The target is a type II toxin-antitoxin system PemK/MazF family toxin from Bacilli.

Target sequence: MSSNSQFIGELRTSRFKYFDVKTNKLAFKSRPVLIVGCEKEVGPCDFTVLPVSTISNPANIIPDFDIFISMQEFPTLNLSRDSYCRTSKVSTVHSKDVGTKKIATLKDIYPELYHEIQTKFNLFSNSLF

Starting nanobody, numbered sequentially along the chain: EVQLQASGGGLVQPGGSLRLSCAASGITVSKATMSWYRQAPGKQREVVATIASTGVTYYQDSVEGRFTISRDMAKNTVYLQMNSLKPEDTAVYFCNAYALNGKRGFYWGQGTQVTVSS

Structure prediction before any mutation:
């Protein structure tokens, strides 16, 4: 039986529910996430994740906490677009909603980028309370 | 002040081998993610092989099993051993370094031409 902690440091897609007011229905969208924590070692659990997404409006970029990840600079992450790791948008997702296909093991192939992300998240967490 | 000097390219027949070298100064290869890229005429530059500071490696599917990236810490040098070369491996090969030196840095070496021709 695999340990949930082996997912920490991986990029994977996760699906998210939202209510689509145009169709008046629950819908799903998928986005890449960096998994940074797990609730427990074995079995279905919640993961703590940071979203990796585009930011179409530059005014929405949060320089203190958003980390730019270009496809050109980080080609082995297999991202389809230039993206930001948004360390202040931390959330939880259930392991059932995380895709079975790994996008990349970011922690292992780009440990310096992983350290950048951890540092920015720590700055964010210290700004709370 | 960071310099990457790539060398070892040349003309080789299909099935042959070459070893590329990338000598680094101004950074320590064991503290960087080091990559080889290639660019063929009329194509975009693409990553071929990467070795992380941890030693974890990545290879493009088309070269896996034929190419090997490695490091010599004493010489501060990264290598790409290219075996079983094919005409489609013909390109200019570049080494690249990604490191944090207070801030994010990306550094490129000059290219070395590899030509695989019968």
């Amino acid at each position: 039986m695999s340990s949930n902690s082996q997912f920490i440091g991986e990029l994977r897609t996760s699906r998210f529910k939202y209510f689509d007011v145009k169709t008046n229905k629950l819908a799903f969208k998928s986005r890449p996430v960096l998994i940074v924590g797990c609730e427990k070692e074995v079995g279905p659990c919640d993961f703590t994740v940071l979203p990796v997404s585009t930011i179409s409006n530059p005014a929405n970029i949060i320089p203190d906490f958003d980390i730019f990840i270009s496809m050109q600079e980080f080609p082995t992450l297999n991202l389809s677009r230039d993206s930001y790791c948004r360390t202040s948008k931390v959330s939880t997702v259930h392991s059932k909603d995380v895709g079975t296909k790994k996008i990349a093991t970011l922690k292992d192939i780009y440990p310096e980028l992983y350290h950048e992300i951890q540092t920015k998240f720590n700055l964010f967490s210290n700004s709370l309370f | 002040e960071v310099q990457l000097q790539a060398s070892g390219g040349g003309l080789v027949q299909p099935g042959g081998s070459l070893r590329l070298s990338c000598a680094a100064s101004g950074i320590t290869v064991s503290k960087a993610t080091m990559s080889w890229y290639r660019q063929a005429p009329g194509k975009q530059r693409e990553v071929v092989a990467t070795i992380a500071s941890t030693g974890v490696t990545y290879y493009q599917d088309s070269v896996e099993g034929r190419f090997t990236i490695s490091r010599d810490m004493a010489k501060n040098t990264v290598y790409l051993q290219m075996n079983s070369l094919k005409p489609e491996d013909t390109a200019v090969y570049f080494c690249n370094a990604y490191a944090l030196n207070g801030k994010r840095g990306f550094y490129w070496g000059q290219g070395t031409q590899v030509t695989v021709s019968s």

All structures and binding outcomes here are computed predictions, and none has been tested by experiment.

## Mutant 1

Problem: With the starting nanobody as the reference, what do the CDR2 replacements A52K and Y58D do?

Solution: They are predicted to impair binding. In the reference, A52 rests against target I109 and P111, and Y58 against target T76 and I109. The mutant cannot be placed reliably, perhaps because charged groups suit this largely nonpolar patch poorly. Neither replacement is kept.

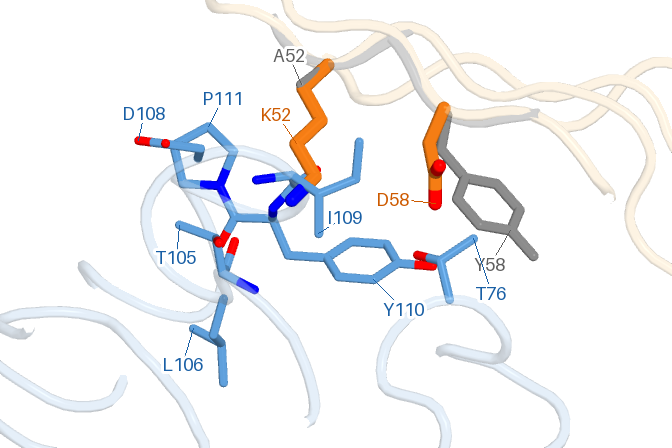
A52K and Y58D overlaid on the reference pose, with old side chains gray, new ones orange, and target residues including T76, I109 and P111 blue. In every panel, a dashed line is a polar contact in that particular model; some don't hold up in repeat predictions, and the text doesn't count them.

## Mutant 2

Problem: How does V56L in CDR2 fare with F106Y in CDR3?

Solution: Predicted binding is reduced, so the reference stands. V56 ordinarily touches target D108, while F106 lies against target E73 and F74. Both replacements add bulk, but without a dependable model of the complex, the cause stays open.

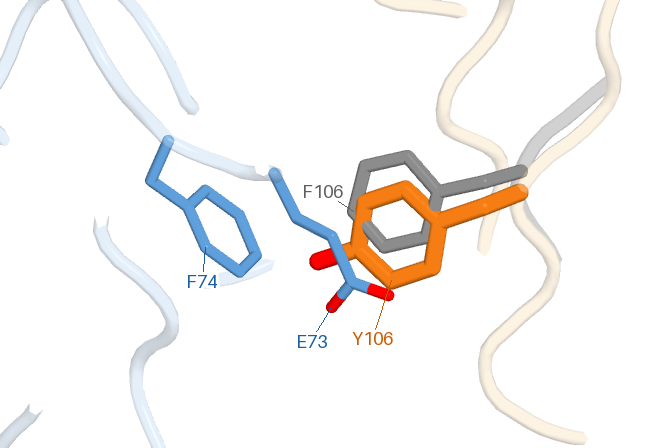
F106Y beside target E73 and F74.

## Mutant 3

Problem: What follows from T50I and Y58L in CDR2?

Solution: The pair is predicted to be helpful, and this mutant becomes the reference. T50 touches only target I109, whereas I50 also reaches T76. L58 retains tyrosine's contacts with both, although binder V56 loses target D108. Exchanging threonine's hydroxyl for more hydrocarbon plausibly suits the nonpolar I109, but neither replacement is tested alone.

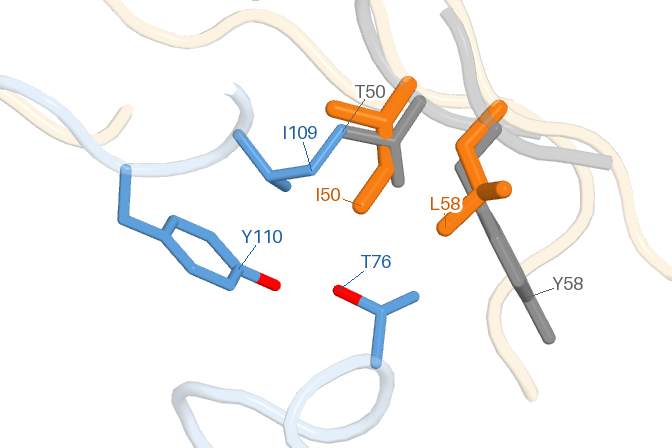
T50I and Y58L with target T76, I109 and Y110.

## Mutant 4

Problem: What happens when K31R, L58Y and L100Y alter all three CDRs?

Solution: Predicted binding is greatly improved, and all three carry forward. L100 lies along a target helix at E112, H115 and E116, and the longer Y100 extends this coverage to T119. Position 31 only grazes target E112 before and after. The restored Y58 touches target T76 but not I109, and binder Y98 loses target Y110. A broad ring covering more helix is the likeliest explanation, though its share is not isolated.

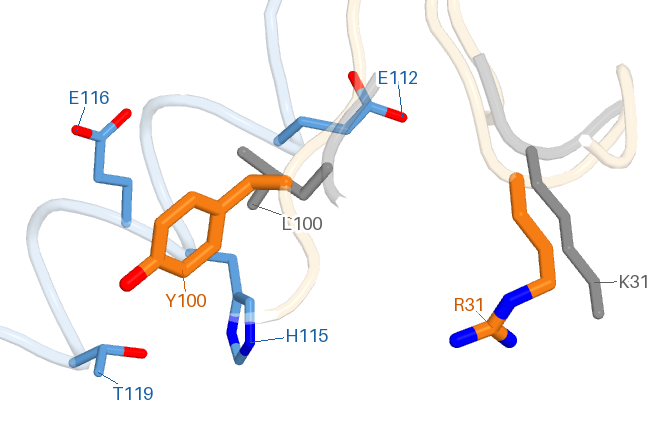
L100Y and K31R with target E112, H115, E116 and T119.

## Mutant 5

Problem: How do T57L in CDR2 and F106M in CDR3 affect the design?

Solution: The mutant is superior by the score and becomes the reference. T57 brushes target I109, while L57 makes no consistent contact. M106 meets target E73 and F74 just as phenylalanine does, and binder R104 gives up its salt bridge to E73. Flexible methionine may fit this loop more comfortably, but the contacts do not explain the gain.

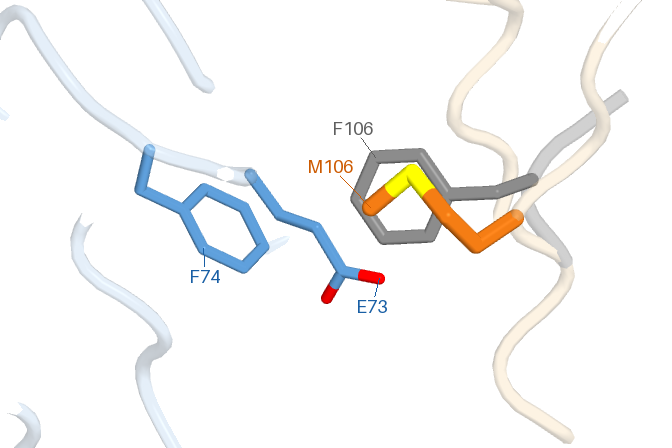
F106M next to target E73 and F74.

## Mutant 6

Problem: What is the effect of I50V together with Y98W?

Solution: It is predicted to be very harmful, and both are dropped. Binder Y98 nestles among target F74, E112 and L113, hydrogen bonding to E116 and the L113 backbone. Tryptophan is larger and lacks the hydroxyl, while valine shortens the side chain that meets target I109. No reliable complex emerges, and either change could contribute.

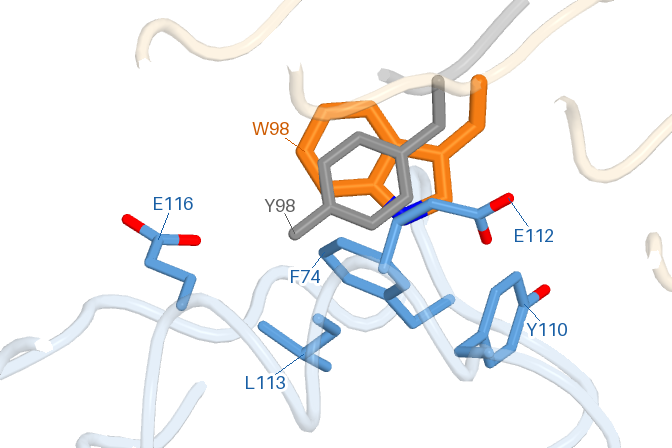
Y98W among target F74, Y110, E112, L113 and E116.

## Mutant 7

Problem: How do two arginines, T54R and Y98R, fare?

Solution: The mutant is predicted to bind much worse and is set aside. T54 hydrogen bonds to the target D108 backbone and touches P111, but R54 finds no lasting partner. R98 trades tyrosine's contacts for target Y110 and a hydrogen bond to the E73 backbone. Binder Y37 also loses its bonds to the target Q72 and E73 backbone. Despite the acidic residues nearby, positive charge seems a poor substitute for fit.

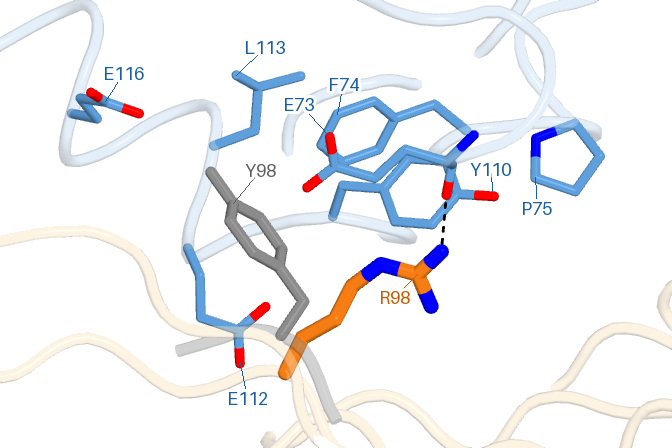
Y98R with target E73, F74, Y110, L113 and E116.

## Mutant 8

Problem: What do R104S and the reversion M106F do in CDR3?

Solution: They are predicted to impair binding severely, and neither stays. R104 spans the target, hydrogen bonding to the F68 backbone, touching F74 and forming a salt bridge with E116. Short, neutral S104 hydrogen bonds only to E116. F106 keeps methionine's partners, but binder Y98 loses both hydrogen bonds. Arginine may help organize this whole cluster.

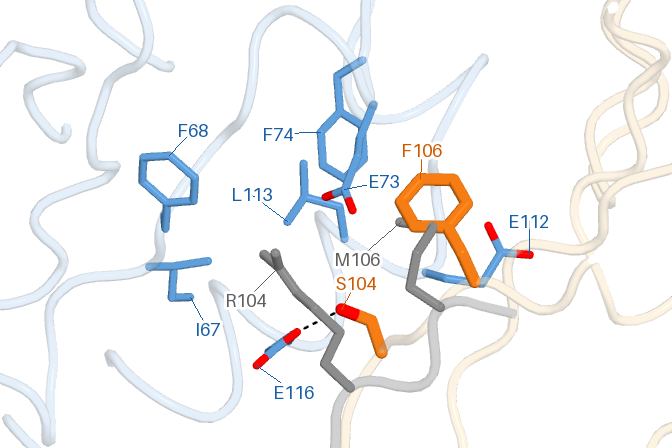
R104S and M106F near target F68, E73, F74 and E116.

## Mutant 9

Problem: How does a mutant carrying R31H and A52L compare with the reference?

Solution: It is far inferior by the score and is discarded. R31 scarcely reaches target E112, whereas little A52 sits directly against I109. The mutant's placement is uncertain, but crowding at position 52 would fit both this result and that of the mutant carrying A52K.

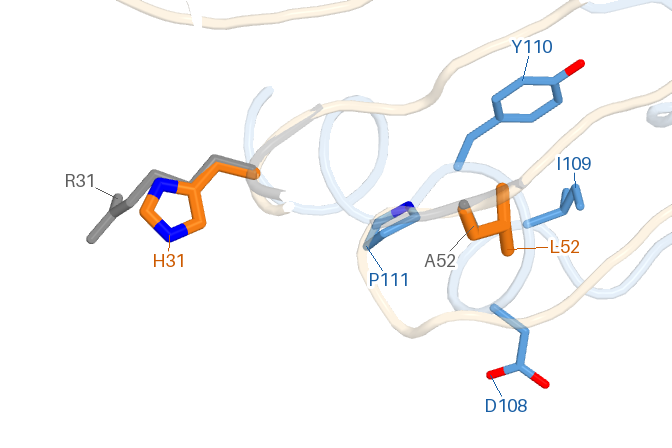
A52L and R31H overlaid on the reference pose, with target D108, I109, Y110 and P111.

## Mutant 10

Problem: What comes of combining V56L, Y58N and Y98L?

Solution: Predicted binding is sharply reduced, leaving the reference in place. V56 normally contacts target D108, and Y58 contacts T76. The mutant lacks two aromatic rings, and leucine's side chain cannot reproduce the hydrogen bonds from Y98 to target L113 and E116. With no trustworthy complex, these remain possible causes only.

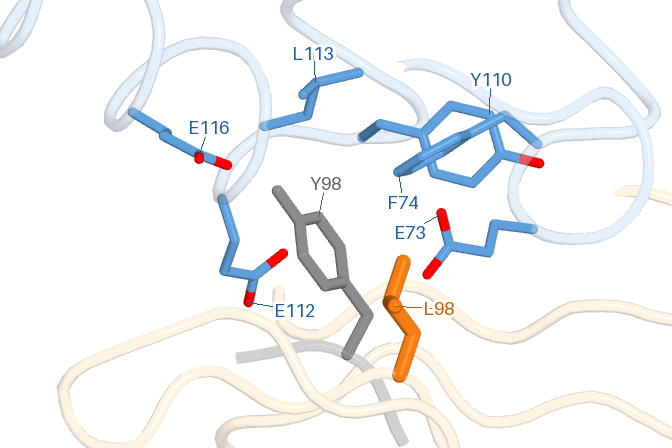
Y98L amid target F74, E112, L113 and E116.

## Mutant 11

Problem: What is predicted for V56N, Y98V and R104P?

Solution: The trio is predicted to be highly harmful and is not kept. It removes the Y98 and R104 side chains that converge on target F74 and E116, and puts a polar group where valine meets D108. Proline may also distort CDR3, although no binding arrangement is convincing enough to show this.

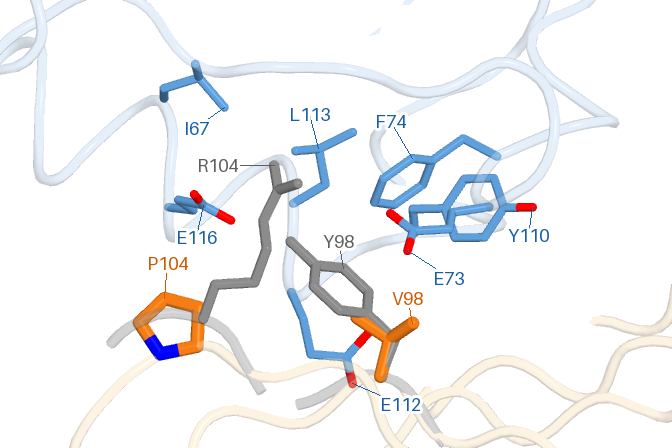
R104P and Y98V overlaid on the reference pose, near target F74, L113 and E116.

## Mutant 12

Problem: How does the design respond to Y100I and R104S in CDR3?

Solution: It is predicted to bind far worse, so the reference holds. Of the helix surface that Y100 covers, I100 retains only target E112, and S104 has no stable partner. Hydrogen bonds from binder Y37 to target Q72 and from binder Y98 to target L113 also disappear. The shorter side chains apparently lack the necessary reach.

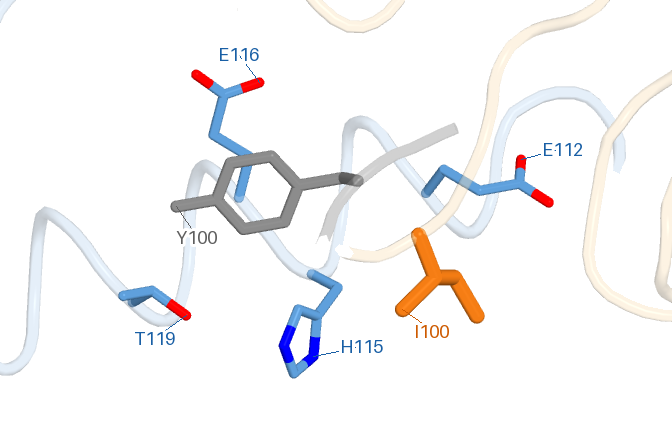
Y100I with target E112, H115, E116 and T119.

## Mutant 13

Problem: What results from S53Y in CDR2 plus Y100N in CDR3?

Solution: Predicted binding is greatly reduced, and both are dropped. Compact S53 hydrogen bonds to target E112, where tyrosine may be too bulky. Asparagine offers the target helix much less surface than Y100 does. Both explanations are tentative, since the mutant has no well-defined position on the target.

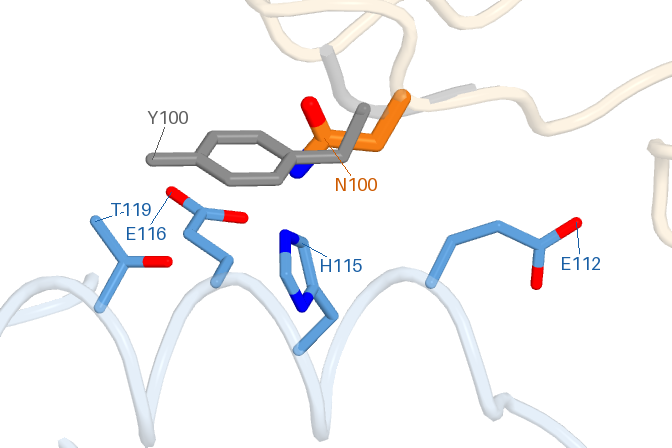
Y100N alongside target E112, H115, E116 and T119.

## Mutant 14

Problem: What happens when two tyrosines change, through Y58T and Y98F?

Solution: The mutant is far inferior by the score and is not adopted. F98 still meets target F74, E112 and L113, but without the hydroxyl it loses the hydrogen bonds to L113 and E116. This suggests that the ring alone is insufficient. However, T58 only skims target T76 and I109, and binder I50 loses I109, so CDR2 may share responsibility.

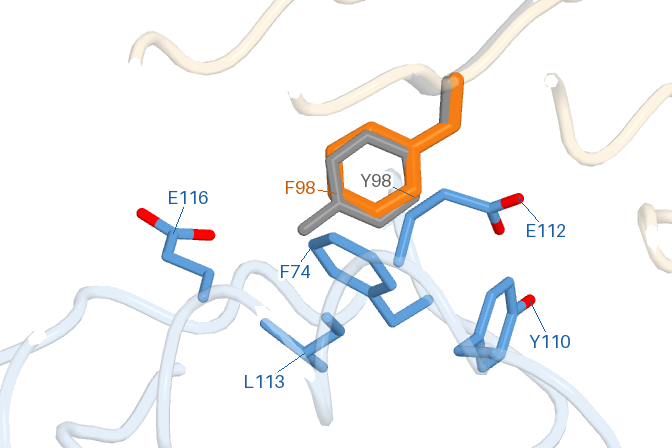
Y98F with target F74, Y110, E112, L113 and E116.

## Mutant 15

Problem: How do S53R and M106T change the prediction?

Solution: They are predicted to be very harmful, and the reference remains. R53 turns serine's hydrogen bond with target E112 into a salt bridge and touches P111. T106 hydrogen bonds to target E73 but lacks methionine's packing against E73 and F74. Binder R104 regains its E73 salt bridge, while binder Y98 loses its bond to target L113. The new polar contacts, which compete with water, may not repay these losses.

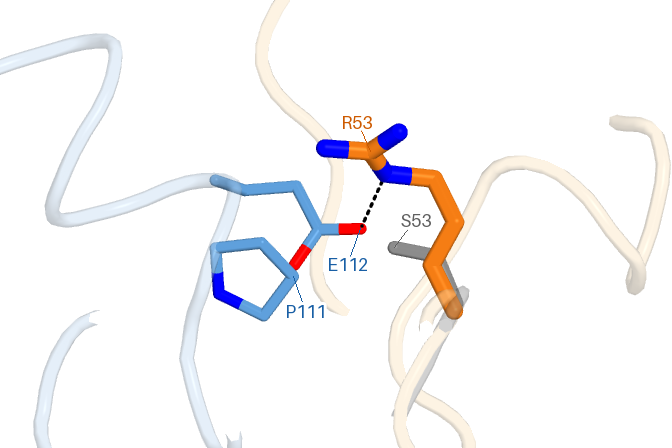
S53R beside target P111 and E112.

## Mutant 16

Problem: What do R31K in CDR1 and M106Y in CDR3 bring?

Solution: They are predicted to impair binding greatly and are discarded. Position 31 stays at the fringe of target E112. Y106 keeps target E73 but loses F74. Binder Y37 and Y98 lose their bonds to the target backbone at E73 and L113, respectively, although R104 again pairs with E73. Tyrosine may fit poorly at position 106, consistent with mutant 2.

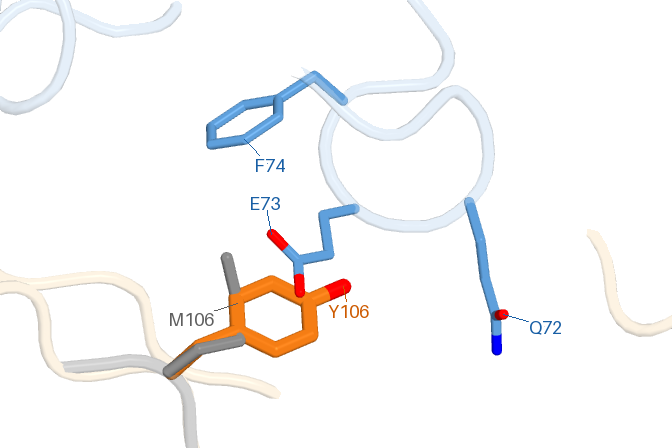
M106Y near target Q72, E73 and F74.

## Mutant 17

Problem: How does the combination of T33N, Y58G and R104Y perform?

Solution: It is predicted to bind much worse and is set aside. In CDR1, T33 hydrogen bonds to target E112 and the I109 backbone while touching Y110, a geometry asparagine may not match. Glycine removes the ring beside target T76, and Y104 cannot form a salt bridge with E116. The modelled complex is too uncertain to separate these effects.

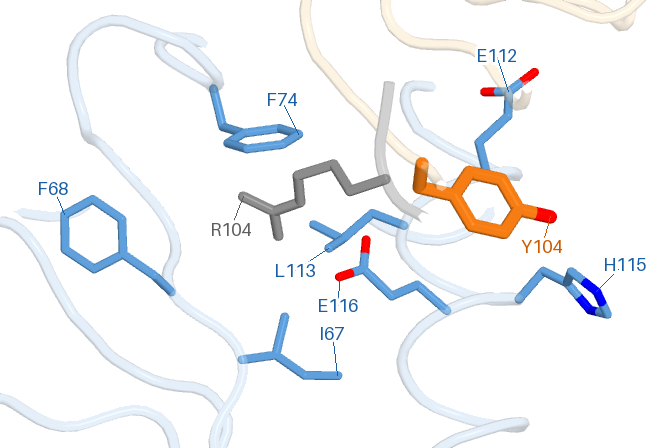
R104Y among target I67, F68, F74 and E116.

## Mutant 18

Problem: What is the outcome of I50T, A99G and Y100I?

Solution: Predicted binding is heavily reduced, and none is kept. The replacements shrink the side chains facing target I109 and the helix from E112 to T119. A99 hardly contacts target E112, but glycine could loosen CDR3. No dependable complex is available to confirm either idea.

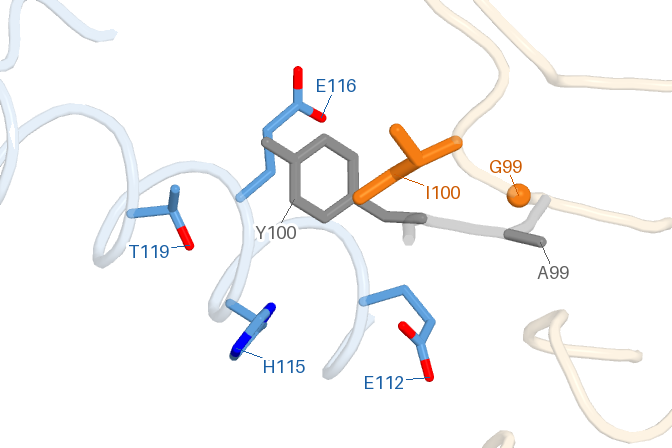
Y100I and A99G with target E112, H115, E116 and T119.

## What the predictions favor

The best design is mutant 5, which carries K31R, T50I, T57L, L100Y and F106M. Its interface is modelled with confidence, and it is predicted to bind far better than the starting nanobody.

Final sequence: EVQLQASGGGLVQPGGSLRLSCAASGITVSRATMSWYRQAPGKQREVVAIIASTGVLYYQDSVEGRFTISRDMAKNTVYLQMNSLKPEDTAVYFCNAYAYNGKRGMYWGQGTQVTVSS

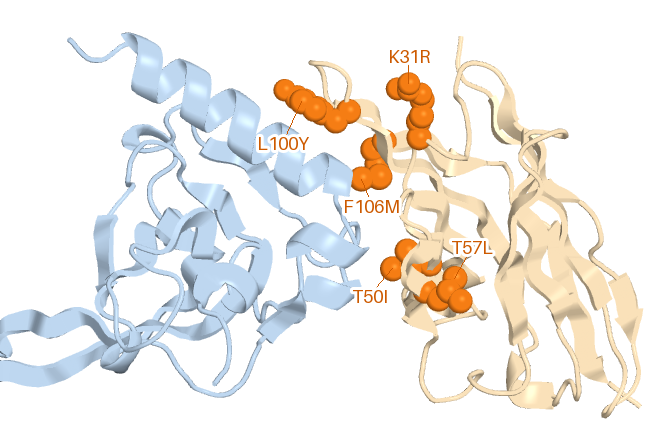
The final complex, with the target pale blue, the binder pale orange and side chains that differ from the start as orange spheres.

Because replacements always come in groups, preferences at single positions are inferences. In CDR3, the predictions favor Y98, with both its ring and its hydroxyl, and the long, positive R104 linking the target F68 backbone to E116. They also favor a broad aromatic Y100 along the target helix and a flexible, nonpolar M106 against target E73 and F74.

Elsewhere on the binder, they favor hydrophobic I50 and small A52 at target I109, V56 at D108, and tyrosine or leucine at position 58 beside T76. The small hydroxyl-bearing T33, S53 and T54 supply hydrogen bonds to target D108, I109 and E112, while framework Y37 and V47 meet the target loop around P75.

The predictions disfavor bulk at binder positions 52 to 54, smaller side chains at 100, threonine or tyrosine at 106, and replacing Y98 or R104. They give no support to adding salt bridges at the expense of close packing and hydrogen bonds to the target backbone.